Mutating an antibody Fv against WcaM

Target, colanic acid biosynthesis protein WcaM from Salmonella enterica: MVGEQGGSLHNVTLDVRGSDCVIKGVTMSGFGPVAQIFIGGKEPQVMRNLLIDNITVTHANYAILRQGFHNQMDGARIMHSRFSDLQGDAIEWNVAINDPQHPDFRSPH

Starting Fv, numbered sequentially along each chain: VH: EVQLVESGGSVVQPGRALRLSCAASGITDGFIRMYWVRQAPGKGLEWLGVINTGSGKTYYADSVKGRFTISRDNSKNTLYLQMNSLRIEDTAVYYCAKDELEYLTTFKGMDVWGQGTTVTVSS VL: QSVLTQPRSVSGSPGQSVTISCTGTSSDVRGLAYLSWYQQHPGKAPKFMIYDASKRASGVPDRFSGSKSGNTASLIISGLQAEDEADYYCSSLAKKNRWVFGGGTQLTVL

Folding the sequences together gives this model.
């Protein structure tokens, strides 16, 4: 997935489903979606080299939500970004902890 | 199939502390948030606070902020409510509840509730 | 007062339809985000009925429906039955992961 440079997105979710995704220079808003950037999937995988750089998220629920129960993230960077007026959290990073069928995944960083 | 069971409710004097527990079973996958909600006798539902299972962050209603603390034991799927400096107006049935993310679209709200545990604060 | 306003009571006869309203009165519940409805019989825990304003929870009869327009949500119960007599609460997500409940509506089936 590649985000728009310099663009504005309203009521959309950017769904990160693979490696080498870059989301840069976008402004995002809207209370329609649960999250502006969703990082997850039901299939086991290792996602690598996520770059989120210079984004602005305002008037939204969550900015970045990772559902990492079945996947691993290696090399995630979130930099130079601004978050305000959120109903949820700016970043929520879920990993599998108490599921004996899905062992702990390596956290980003 | 998820079940939540509260325990720890009792009769206590004002100013005392009490810890409630919520044992969760049947949780398999997914993102969940866990909540405490109370209901005073003859009154409506009052949301007290939340813990996000991923981040561990908590948020509280103004009525209990500073006095109540929500925590979770990840290894036992157990939610706690520590109640300090109890007041007579804290008398209520206390429920735990959960929600989970419907994939990509929405949080459902409090989709599973426990049966409640009763706290009575009286002199 | 609650930032979600519900009528204190409504009533209807068996077989008829009733509507329970829920109106946001504060900017904190902007757009009635993730609006949900709960049914509570006396002495029982609340039961999850409707989510995201209009989606039925698993096992909820289709005579229960929900809608939202602007800052007002509605729970519609058609084909009213005696067991529908209960208290009904709306709930919405407010700022900072805080949920709020409406004051509740007592439904009487006459």
């Amino acid at each position: 997935m590649v985000g728009e440079q310099g663009g504005s997105l309203h009521n959309v979710t950017l769904d990160v489903r693979g490696s080498d995704c870059v989301i840069k220079g976008v402004t995002m808003s809207g209370f329609g979606p649960v999250a502006q950037i969703f990082i997850g999937g039901k299939e086991p995988q290792v996602m690598r080299n996520l770059l989120i750089d210079n984004i602005t998220v305002t008037h939204a629920n969550y900015a970045i939500l990772r559902q990492g129960f079945h996947n691993q993230m290696d090399g995630a960077r979130i930099m130079h970004s601004r978050f305000s007026d959120l109903q949820g959290d700016a970043i929520e990073w879920n990993v599998a902890i108490n599921d004996p069928q899905h062992p702990d995944f390596r956290s980003p960083h | 199939e998820v079940q939540l069971v509260e325990s720890g409710g009792s009769v206590v004097q004002p100013g005392r502390a009490l810890r409630l527990s919520c044992a969760a079973s049947g949780i398999t996958d997914g993102f969940i948030r866990m909540y405490w909600v109370r209901q005073a006798p003859g009154k409506g539902l009052e949301w007290l606070g939340v813990i996000n299972t991923g981040s561990g962050k908590t948020y509280y209603a103004d009525s209990v902020k500073g006095r109540f603390t929500i925590s979770r034991d990840n290894s036992k799927n157990t939610l706690y409510l520590q109640m300090n400096s109890l007041r007579i107006e804290d008398t209520a049935v206390y429920y735990c509840a959960k929600d989970e993310l419907e994939y990509l679209t929405t949080f459902k709200g409090m989709d599973v509730w426990g049966q409640g545990t009763t706290v009575t604060v009286s002199s | 007062q609650s930032v979600l306003t519900q009528p204190r009571s409504v009533s209807g006869s068996p077989g008829q339809s009733v509507t329970i309203s829920c109106t946001g009165t504060s900017s904190d519940v902007r757009g009635l985000a993730y609006l949900s409805w709960y049914q509570q019989h006396p002495g029982k825990a609340p039961k999850f009925m409707i989510y995201d304003a209009s989606k039925r929870a698993s096992g909820v009869p289709d005579r229960f429906s929900g809608s939202k327009s602007g800052n007002t949500a509605s729970l519609i119960i058609s084909g009213l039955q005696a067991e529908d007599e209960a208290d009904y609460y709306c709930s919405s997500l407010a700022k900072k992961n805080r949920w709020v409940f409406g004051g509740g509506t007592q439904l009487t089936v006459l």

Every structure and binding outcome here is computed rather than measured.

1. Problem: Could VL G31S/Y34F cost the binder some of its grip? Solution: No, the predicted grip tightens. VL S31 rests against target F31, where glycine made no lasting contact. Without the hydroxyl, VL F34 loses hydrogen bonds to target P33 and N61 but still touches target V34 and N61. Backbone hydrogen bonds to target Q87 and V95 appear elsewhere, suggesting better seating. Both mutations carry forward.

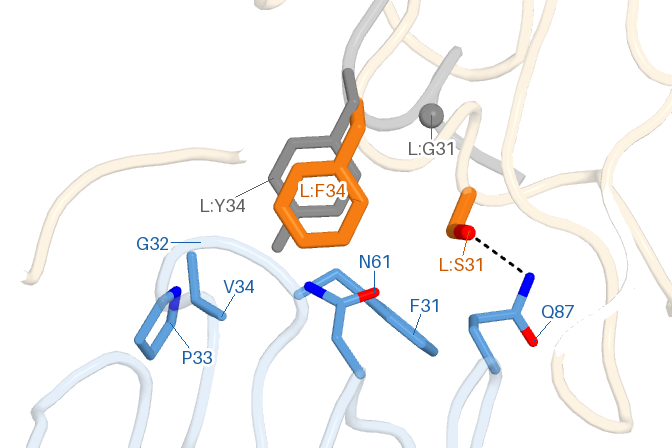
VL G31S/Y34F near target F31, P33, V34 and N61, with old side chains gray, new ones orange and target residues blue. Dashes in these pictures mark polar contacts in a single prediction; the description keeps to bonds found in a majority of the models.

2. Problem: Does VL R30K/A33S weaken binding? Solution: No, it greatly strengthens predicted binding. VL 30 has no stable partner as either residue, while VL S33 turns alanine's glancing contact with target N61 into a hydrogen bond. That small hydroxyl is the likelier contributor, though this round does not isolate it. The variant becomes the parent.

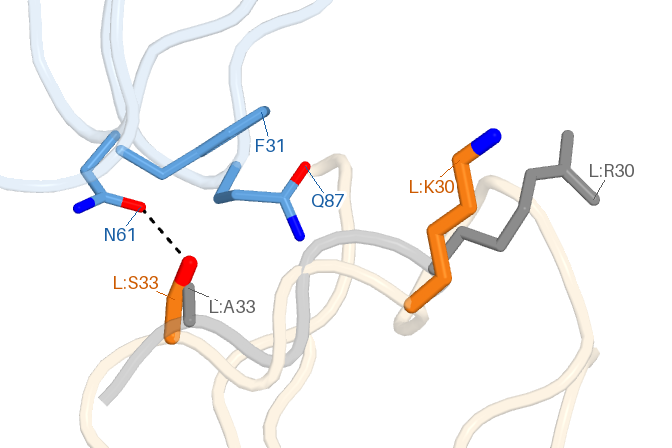
VL R30K/A33S with target F31, N61 and Q87.

3. Problem: Rate VH F107V with VL L93F: helps, hurts, or neutral? Solution: Neutral, as modelled. VH F107 lies against target V34, Y62 and L65, whereas the shorter valine only grazes the first. VL F93 keeps leucine's contacts and adds target G88, so gain and loss may cancel. The parent stays.

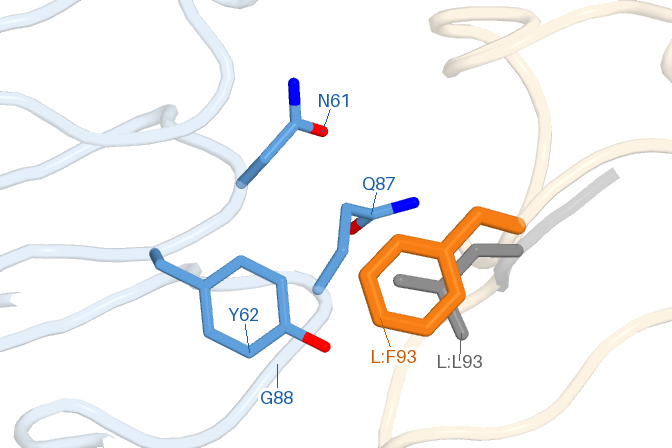
VL L93F with target Y62, Q87 and G88.

4. Problem: Could VH R33K loosen the binder's hold? Solution: No, the computed hold tightens. Lysine keeps arginine's salt bridge to target E92 and hydrogen bond to target Y62, giving up the packing against that ring. Its compact charged tip may fit better, but the contacts alone do not explain the gain. VH K33 joins the parent.

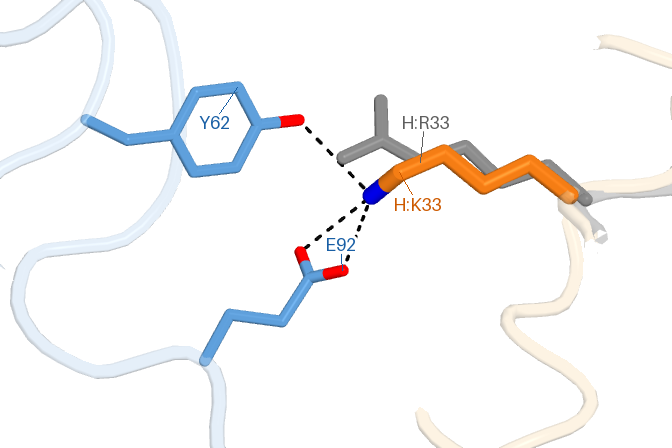
VH R33K with target Y62 and E92.

5. Problem: Does VL S33H weaken binding? Solution: Yes, predicted binding falls sharply. Histidine leans on target F31 and Q87 but loses serine's hydrogen bond to target N61, and VL S31 comes away from target F31. The ring probably crowds a site suited to a small residue. The parent is kept.

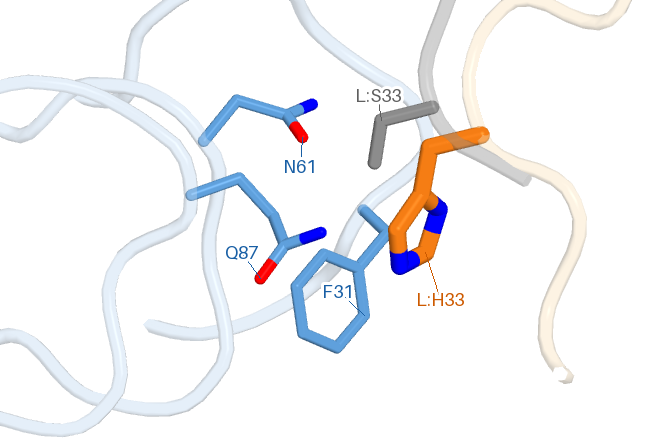
VL S33H with target F31, N61 and Q87.

6. Problem: Rate VH Y103R with VL F34Y: helps, hurts, or neutral? Solution: Hurts badly in the prediction, and both are dropped. In the parent, VH Y103 covers target F38 and G41, and VL F34 meets target V34, N61 and Y62. Added charge and polarity may disturb this packing, but the variant cannot be placed reliably, so the cause is uncertain.

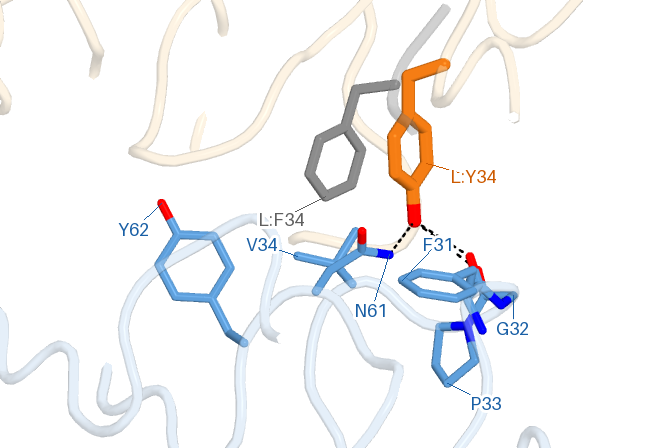
VL F34Y with target V34, N61 and Y62.

7. Problem: Could VH S55T/Y103W cost some grip? Solution: No, the expected grip stays about the same. VH T55 settles against target N94, which serine only brushes. VH W103 extends tyrosine's coverage of target F38 and G41 to G40 and K42. Losing the salt bridge between VH K57 and target D89 may offset this. Neither mutation is kept.

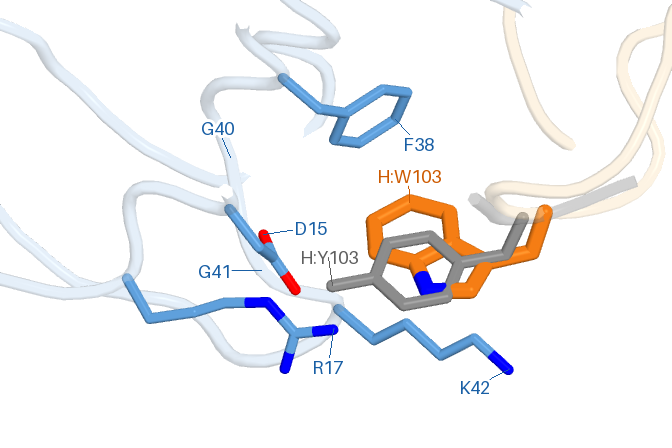
VH Y103W with target F38, G40, G41 and K42.

8. Problem: Does VH K33F with VL F34Y weaken binding? Solution: Yes, severely, by prediction. Phenylalanine cannot supply lysine's salt bridge to target E92 or hydrogen bond to target Y62, and tyrosine adds a hydroxyl near target V34. No dependable complex emerges to apportion blame, and the starting design accommodates VL Y34. The parent stands.

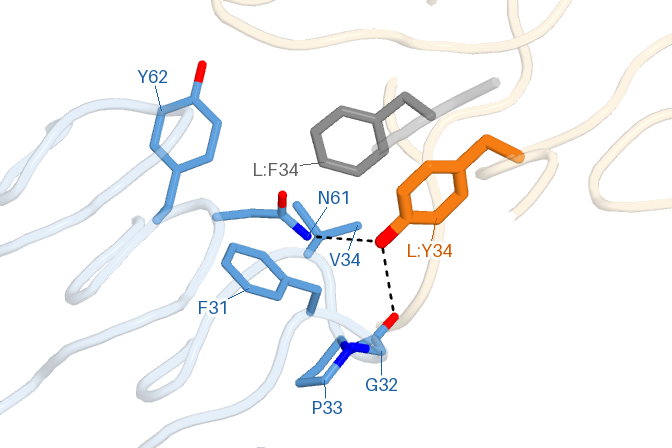
VL F34Y beside target P33, V34, N61 and Y62.

9. Problem: Rate VH F31M: helps, hurts, or neutral? Solution: Neutral in the model. The ring spans target Q67, G68, F69, N94 and V95, while the flexible methionine finds no steady partner. The contacts do not explain why this costs so little. The parent keeps VH F31.

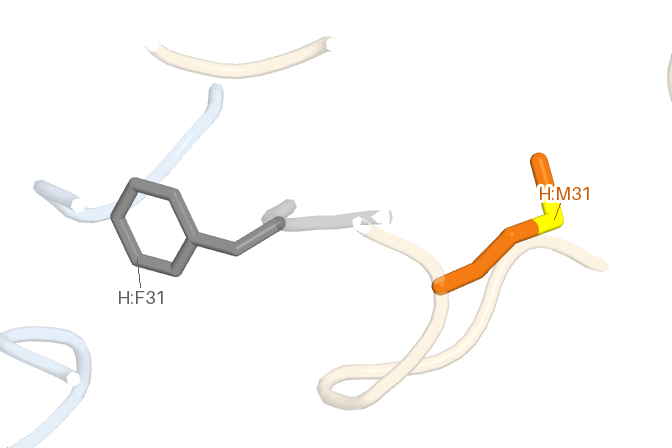
VH F31M, with the old binder laid onto the new pose and no target residue close enough to draw.

10. Problem: Could VH F31I with VL S33Y loosen the grip? Solution: Yes, the predicted grip loosens greatly, with no trustworthy pose. Branched isoleucine replaces the ring beside target F69, and bulky tyrosine replaces the serine bonded to target N61. Rounds 5 and 9 point toward crowding at VL 33, without clearing isoleucine. Both are discarded.

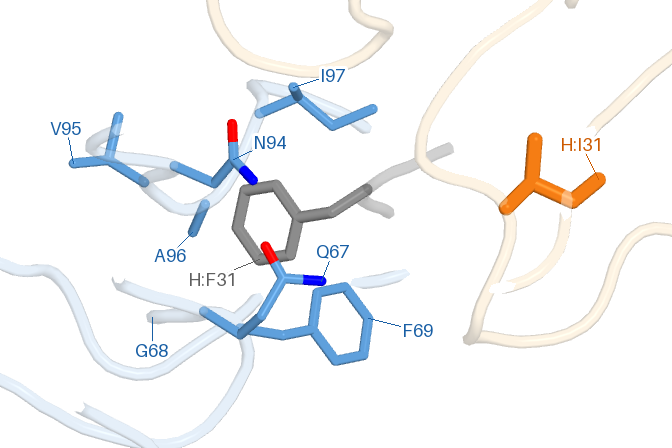
VH F31I, laid onto the parent's pose, with target Q67, F69, N94 and V95.

11. Problem: Does VL S31G/A94G weaken binding? Solution: Yes, computed binding is much weaker. VL G31 loses serine's hydrogen bond to target Q87 and only skims target F31. VL 94 hardly reaches the target either way, yet VL K95 loses packing with target D85, and VL K96 a backbone hydrogen bond with target L86. Glycines may leave these loops too flexible. The parent is unchanged.

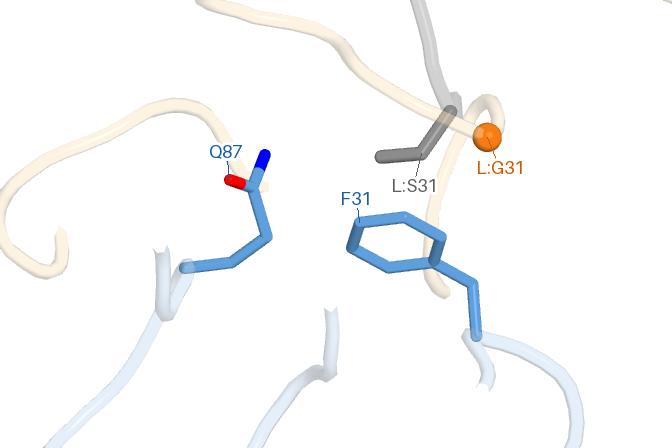
VL S31G with target F31 and Q87.

12. Problem: Rate VH G30A with VL F34L: helps, hurts, or neutral? Solution: Hurts greatly, as modelled. VH A30 meets target F69 more fully than glycine, but VL L34 keeps only target V34, losing N61 and Y62. VH L101, Y103 and L104 also lose contacts on target V34 or F38, so the ring may help seat that loop. Neither mutation carries forward.

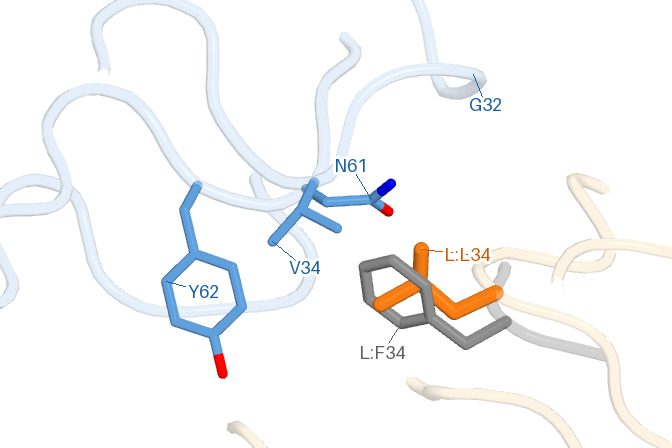
VL F34L with target V34, N61 and Y62.

13. Problem: Could VH Y59L/F107L cost the binder some grip? Solution: Yes, the predicted grip loosens. VH L59 cannot make tyrosine's hydrogen bond to target D89, and VH L107 retains target Y62 but loses V34 and L65. Since round 3 tolerates a smaller VH 107, albeit alongside another mutation, the lost hydrogen bond may matter more. The parent remains.

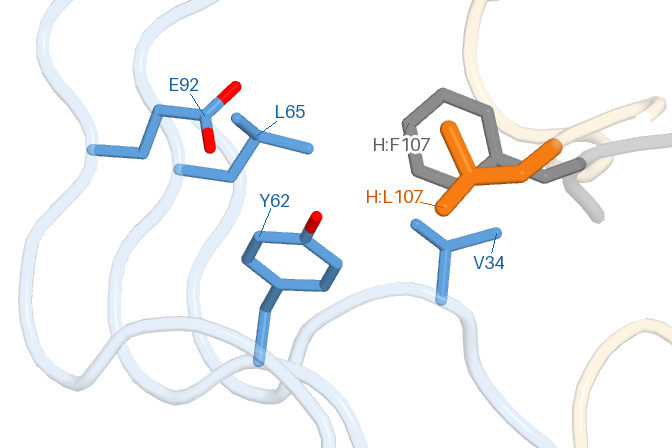
VH F107L with target V34, Y62 and L65.

14. Problem: Does VH S55E weaken binding? Solution: No, predicted binding looks unaffected. Where serine grazes target N94, glutamate lies against target E92 and W93 and hydrogen bonds to the latter's backbone. Repulsion from target D89 and E92, plus the lost hydrogen bond between VH K33 and target Y62, may cancel the benefit. The parent keeps serine.

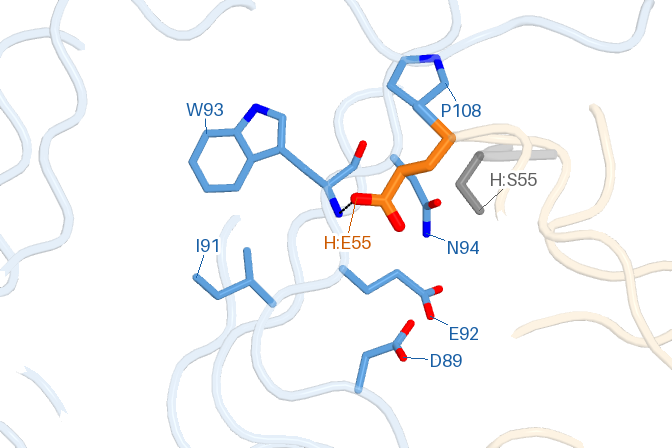
VH S55E with target D89, E92, W93 and N94.

The best design comes from round 4 and carries VH R33K and VL R30K/G31S/A33S/Y34F. It is predicted to bind far better than the start, with moderate confidence in its interface.

Final design: VH: EVQLVESGGSVVQPGRALRLSCAASGITDGFIKMYWVRQAPGKGLEWLGVINTGSGKTYYADSVKGRFTISRDNSKNTLYLQMNSLRIEDTAVYYCAKDELEYLTTFKGMDVWGQGTTVTVSS VL: QSVLTQPRSVSGSPGQSVTISCTGTSSDVKSLSFLSWYQQHPGKAPKFMIYDASKRASGVPDRFSGSKSGNTASLIISGLQAEDEADYYCSSLAKKNRWVFGGGTQLTVL

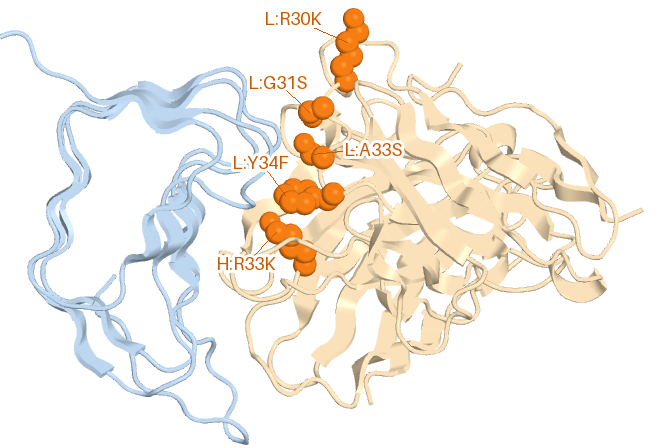
The final complex, with the target pale blue, the binder pale orange and side chains that differ from the start as orange spheres.

The predictions favor small hydroxyl side chains at VL 31 and 33, facing target Q87 and N61, and lysine at VH 33, facing target E92 and Y62. They favor phenylalanine at VL 34, which joins VH L101, Y103, L104 and F107 over the largely hydrophobic target patch of V34, F38, Y62 and L65. VH K57 and Y59 supply charge and a hydrogen bond to target D89, while the backbone of VL K96 and N97 pairs with target L86 and Q87.

Extra contact at VH 55 or 103 brings no predicted gain in these rounds, and VH 31 tolerates methionine. The clearest thing to avoid is a bulky ring at VL 33. Paired mutations also argue, less directly, against glycines at VL 31 and 94, leucine or tyrosine at VL 34, arginine at VH 103, and nonpolar replacements at VH 33 or 59.